# Fitting an antibody Fv to a Pseudomonas phasin

A largely helical surface that mixes hydrophobic side chains with acids and bases poses a chemical problem: a binder must cover the nonpolar groups without stripping charged ones of water and leaving them unpaired. Here that surface belonged to a phasin family protein from Pseudomonas, and the binder was an antibody Fv. All structures and outcomes described here were computed, and none was measured.

Target sequence: MTTDRLSLLQFEHLSLRPAAASQFALSLTALEQLSLPERYAVRAAQYLGDMAEAENRQQLAVAKEQSIGFSQGLLTAAVFENTLAKKLDEVFDDAFTRAQAQLPQ

Starting Fv: VH: QVQLVQSGAEVKKPGSSVKVSCKASGGSIEDYIMHWVRQAPGQGLEYLGYIFTLEDSINYNEKFKGRVTITADKSTSTAYMELSSLRSEDTAVYYCARRGGKRGSGPMGYWGQGTMVTVSS VL: DVVMTQSPLSLPVTLGQPASISCRSSQSLLYYDGNTYLYWFQQRPGQSPRRLIYKVSNLDSGVPDRFSGSGSGTDFTLKISRVEAEDVGVYYCMQALYLPYTFGQGTKLEIK

HC and LC denote the binder's heavy and light chains, and numbering runs sequentially along each chain. Each variant was compared with its parent, the best design up to that point.

## Aromatic contacts and their neighbors

The first variant carried threonine in place of HC Tyr32, aspartate in place of LC Asn35 and glycine in place of LC Tyr37, and its predicted affinity was lower. In the parent, HC Tyr32 rested on target Ala21, LC Tyr37 covered target Leu9 and His13, and LC Asn35 had no consistent partner. Losing two rings may have mattered, but the variant could not be placed reliably on the target, so the cause remained uncertain.

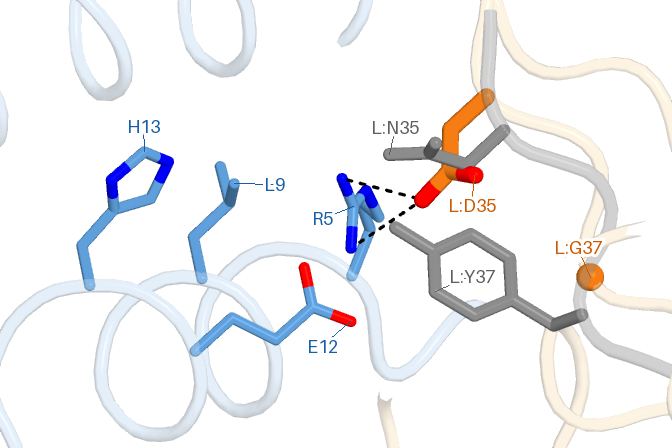
Glycine in place of LC Tyr37 and aspartate in place of LC Asn35, with old side chains gray, new ones orange, and target Arg5, Leu9, Glu12 and His13 blue. Only one of the repeated predictions is pictured each time, with dashes for its possible hydrogen bonds; the text counts only contacts that most of the models share.

Glutamate in place of HC Lys102, together with phenylalanine in place of LC Tyr32, was predicted to be neutral. Neither residue at HC 102 engaged the target steadily. The phenylalanine still lay against target Glu38 and Arg39, and its backbone hydrogen-bonded to target Arg43, suggesting that the tyrosine hydroxyl was dispensable. The parent was kept.

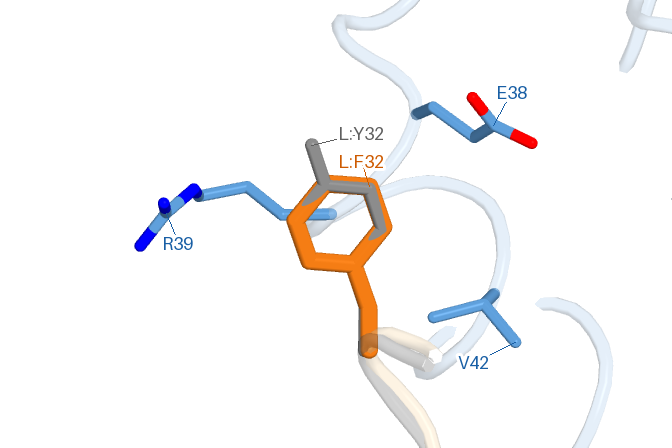
Phenylalanine in place of LC Tyr32, with target Glu38, Arg39 and Val42.

Methionine in place of HC Phe52 left predicted affinity essentially unchanged. The flexible thioether kept the contact with target Phe11 and reached target Ser7, while LC Lys55 lost its packing against target His13. A nonaromatic hydrophobe apparently sufficed, although it was not carried forward.

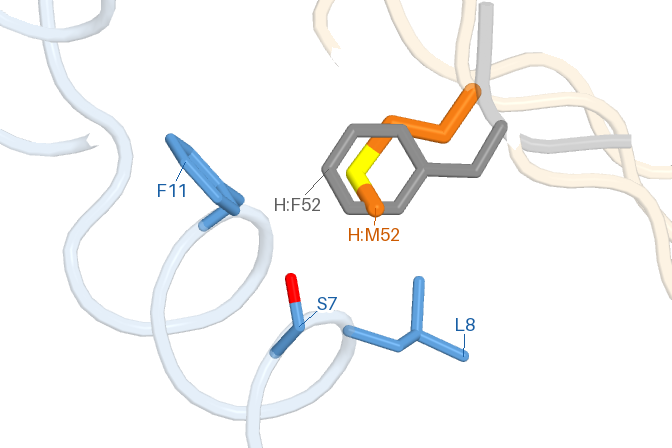
Methionine in place of HC Phe52, with target Ser7, Leu8 and Phe11.

With tryptophan in place of LC Leu97, predicted affinity decreased sharply. The leucine had only grazed target Arg5 and Leu9. There may have been no room for an indole, but the modelled complex was too uncertain to show this.

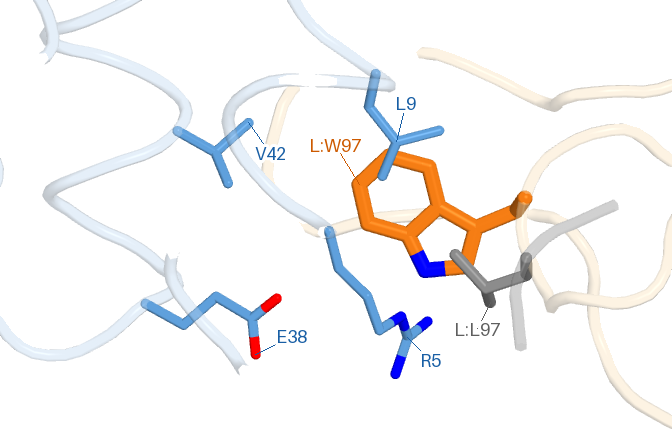
Tryptophan in place of LC Leu97, with target Arg5, Leu9, Glu38 and Val42.

## HC CDR2 and the LC CDR1 tyrosines

Arginine in place of HC Glu55 was predicted to be beneficial. The glutamate had merely brushed target Ser7, Phe11 and Ala25, whereas arginine hydrogen-bonded to target Ser7 and Thr29 and formed a salt bridge with target Glu32. Its length and positive charge probably suited this acidic, hydroxyl-bearing patch. This variant became the parent.

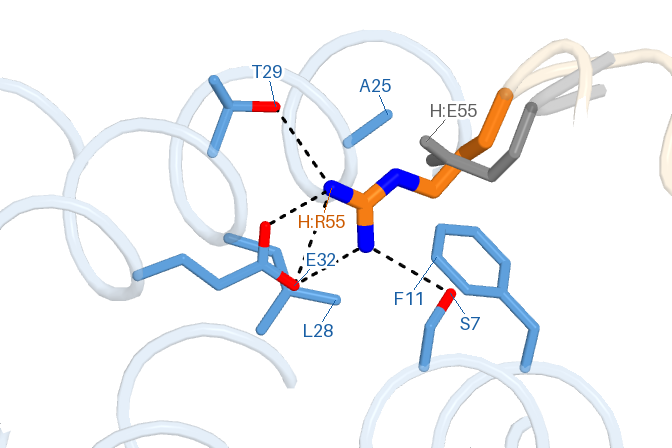
Arginine in place of HC Glu55, with target Ser7, Phe11, Thr29 and Glu32.

Predicted affinity decreased with aspartate in place of LC Tyr32. The ring had lain across target Glu38 and Arg39, but aspartate scarcely reached the latter. Since phenylalanine had been tolerated, the likely cost was lost ring surface, perhaps compounded by a negative charge near target Glu38.

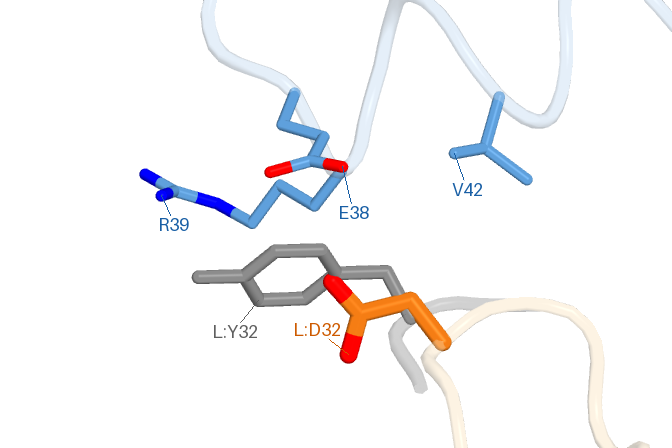
Aspartate in place of LC Tyr32, with target Glu38, Arg39 and Val42.

Combining methionine in place of HC Arg55 with histidine in place of HC Arg99 was predicted to be deleterious. Methionine exchanged the polar bonds of HC Arg55 for nonpolar contact with target Phe11, Ala25 and Leu28. Histidine stayed against target Glu12 but lacked the hydrogen bond to the backbone of target Leu14. Either loss could have contributed.

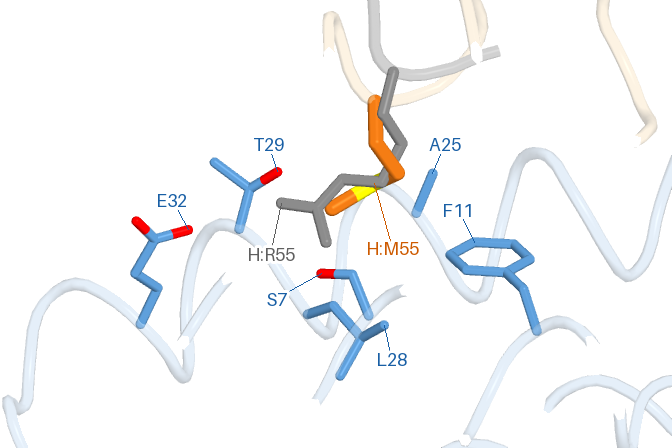
Methionine in place of HC Arg55, with target Phe11, Ala25, Leu28 and Glu32.

Phenylalanine in place of LC Tyr39 was predicted to be neutral and was not retained. Both rings made only glancing contact with target His13, so the hydroxyl seemed to contribute little.

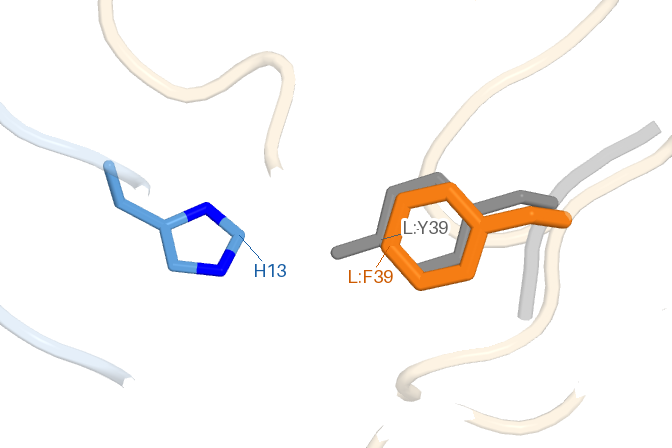
Phenylalanine in place of LC Tyr39, with target His13.

## The HC loops around target Phe11 and Glu12

With tyrosines in place of both HC Asp31 and HC Ile33, predicted affinity increased. HC Tyr31 removed a negative charge from the vicinity of target Glu12 and settled against target Pro18 and Ala21. HC Tyr33 kept the isoleucine's contacts with target Leu8 and Glu12, extended to target Ser7 and Phe11, and hydrogen-bonded to that serine and the target Leu8 backbone. Relief of repulsion and broader packing may both have helped, despite lost contacts at HC His35 and HC Gly101. Both tyrosines joined HC Arg55 in the new parent.

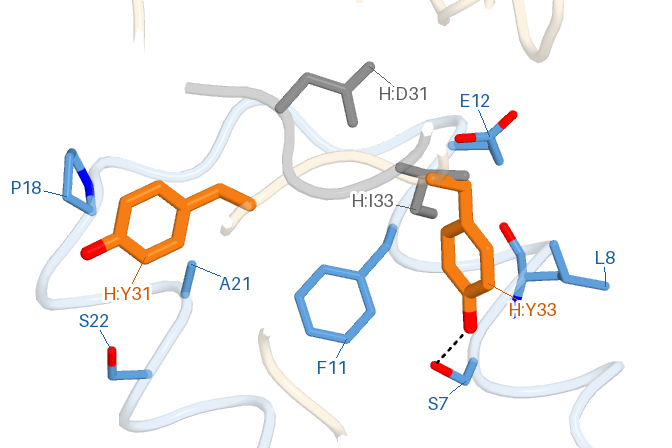
Tyrosines in place of HC Asp31 and HC Ile33, with target Ser7, Leu8, Glu12, Pro18 and Ala21.

A variant with isoleucine in place of HC Arg55 and lysine in place of HC Ser57 had lower predicted affinity. Lysine replaced the serine's hydrogen bond to target Asp4 with salt bridges to target Asp4 and Glu32. Isoleucine, however, kept only target Ala25 among the arginine's partners. A nearby positive charge apparently could not replace the arginine's combination of charge, hydrogen bonding and packing.

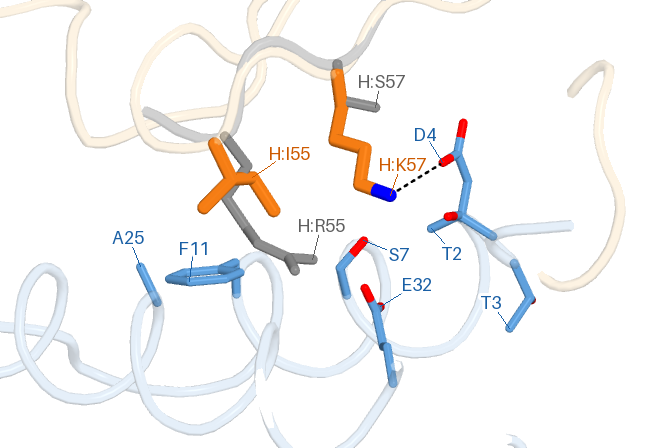
Isoleucine in place of HC Arg55 and lysine in place of HC Ser57, with target Asp4, Ala25 and Glu32.

Glycine in place of HC Tyr33, glutamine in place of HC Leu54 and alanine in place of HC Pro107 were together predicted to be strongly deleterious. Glycine held none of the tyrosine's contacts, and glutamine only skimmed target Ala25 where leucine had also covered target Phe11 and Ala21. HC 107 remained marginal. The Fv shifted on the target, plausibly because adjacent hydrophobic supports had been removed together.

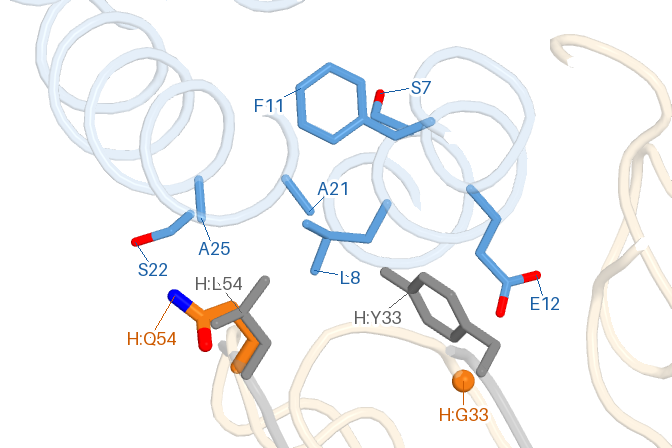
Glycine in place of HC Tyr33 and glutamine in place of HC Leu54, with target Leu8, Phe11, Ala21 and Ala25.

Predicted affinity was lower with proline in place of HC Arg99 and phenylalanine in place of LC Tyr32. Proline still touched target Glu12 but could not donate the arginine's hydrogen bonds to the backbone of target Phe11 and Leu14. The phenylalanine preserved the ring contacts and had been tolerated earlier, making proline the likelier cause, though it was not tested alone.

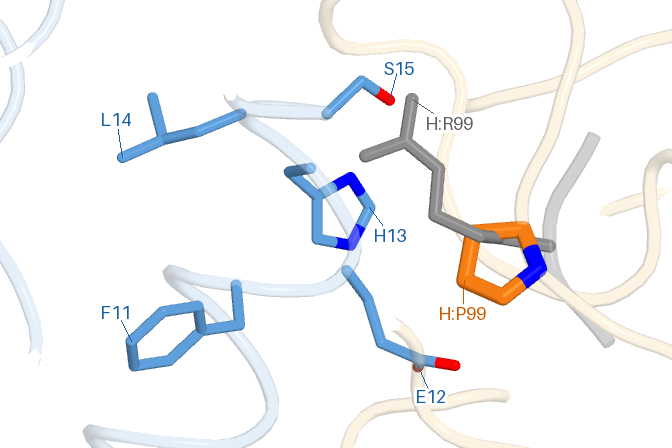
Proline in place of HC Arg99, with target Phe11, Glu12 and Leu14.

Methionine in place of HC Arg55 and histidine in place of HC Arg99 were then paired in the current parent, and predicted affinity decreased. Methionine retained the nonpolar contacts but none of the polar ones. Histidine bonded to the target backbone at Glu12 instead of Phe11 and Leu14. The added tyrosines did not appear to make this pair of arginines expendable.

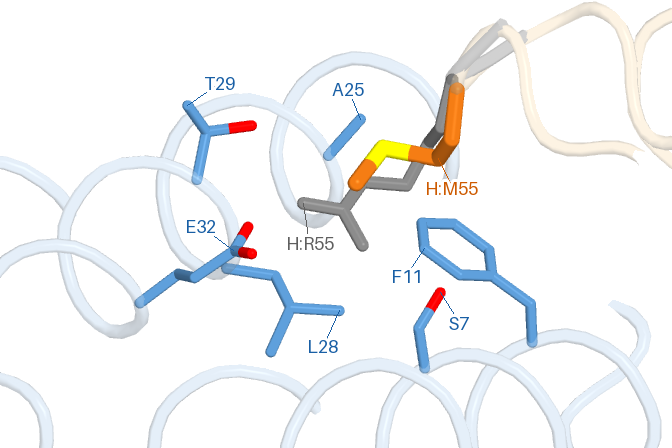
Methionine in place of HC Arg55, with target Ser7, Phe11, Thr29 and Glu32.

The next variant had phenylalanine in place of HC Tyr33, proline in place of HC Leu54 and asparagine in place of HC Gly104, and its predicted affinity was much lower. Phenylalanine preserved the ring's packing without its hydrogen bonds, while proline lost the leucine's hold on the target. Asparagine kept the main-chain hydrogen bond with target His13. The three effects could not be separated.

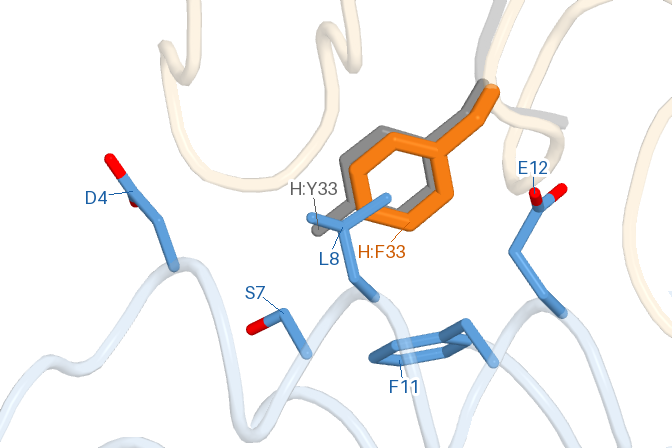
Phenylalanine in place of HC Tyr33, with target Ser7, Leu8, Phe11 and Glu12.

Proline in place of HC Tyr33, as a single mutation, greatly decreased predicted affinity. It touched target Leu8 and Glu12 but lost target Ser7, Phe11 and the hydrogen bonds. Because isoleucine had made contacts much like proline's, strain in the binder backbone may have added to the cost.

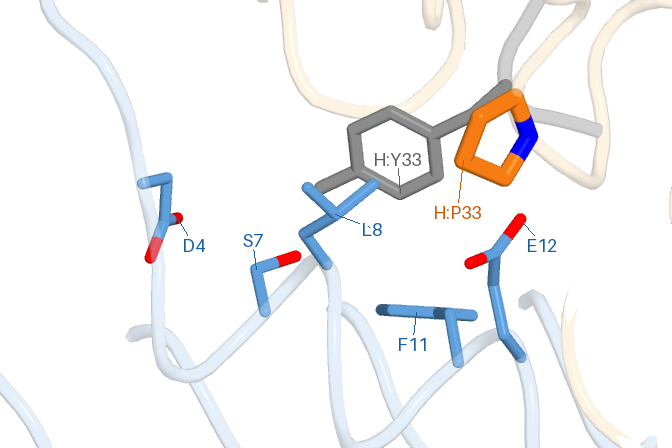
Proline in place of HC Tyr33, with target Ser7, Leu8, Phe11 and Glu12.

## The LC loops around target Leu9

Predicted affinity was higher with glutamate in place of LC Gly34, arginine in place of LC Tyr37 and tryptophan in place of LC Tyr98. Glutamate formed a salt bridge with target Arg43 where glycine had had no steady partner. Arginine kept the contact with target Leu9 but not His13, and tryptophan lay against target Arg5 as tyrosine had. Elsewhere, HC Tyr33 and HC Arg55 gained bonds to target Asp4 and HC Arg103 paired with target Asp50, although some packing on target Leu8 and Phe11 was lost. Better charge pairing was a plausible explanation, but no single mutation could be credited. All three were retained.

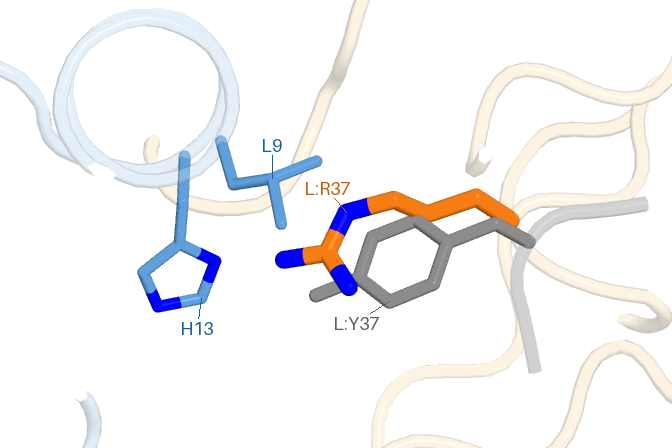
Arginine in place of LC Tyr37, with target Leu9 and His13.

## The interface as a whole

This last variant was the best overall, with far higher predicted affinity than the starting Fv. It carried HC Tyr31, Tyr33 and Arg55 together with LC Glu34, Arg37 and Trp98.

Final Fv: VH: QVQLVQSGAEVKKPGSSVKVSCKASGGSIEYYYMHWVRQAPGQGLEYLGYIFTLRDSINYNEKFKGRVTITADKSTSTAYMELSSLRSEDTAVYYCARRGGKRGSGPMGYWGQGTMVTVSS VL: DVVMTQSPLSLPVTLGQPASISCRSSQSLLYYDENTRLYWFQQRPGQSPRRLIYKVSNLDSGVPDRFSGSGSGTDFTLKISRVEAEDVGVYYCMQALWLPYTFGQGTKLEIK

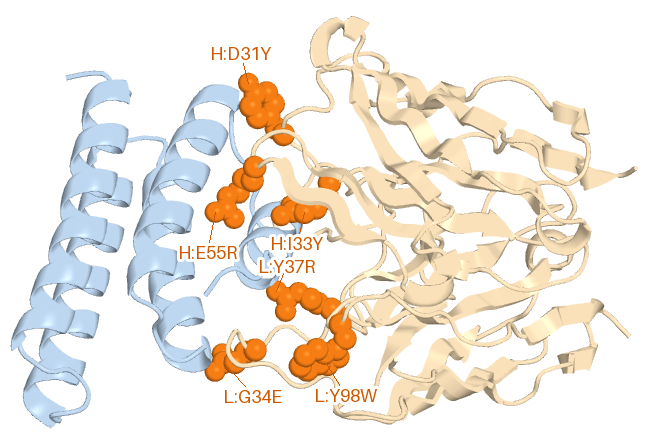
The final complex, with the target pale blue, the binder pale orange and side chains that differ from the start as orange spheres.

The predictions favored hydrophobic cover for target Leu8, Phe11 and Ala21, bordered by well-matched polar groups. Tyrosine at HC 33 supplied both packing and hydrogen bonds, supported by tyrosine at HC 31, leucine at HC 54 and either phenylalanine or methionine at HC 52. Arginine suited HC 55, where it reached target Asp4 and Glu32, and HC 99, where it bonded to the target backbone. On the LC side, an aromatic ring was favored at position 32, and the best combination set glutamate at LC 34 opposite target Arg43.

The clearest choices to avoid were proline at HC 33, tryptophan at LC 97, aspartate at LC 32 and glutamate at HC 55. Combinations that removed the packing of HC Leu54, or the polar bonds of HC Arg55 or HC Arg99, were also predicted to be deleterious.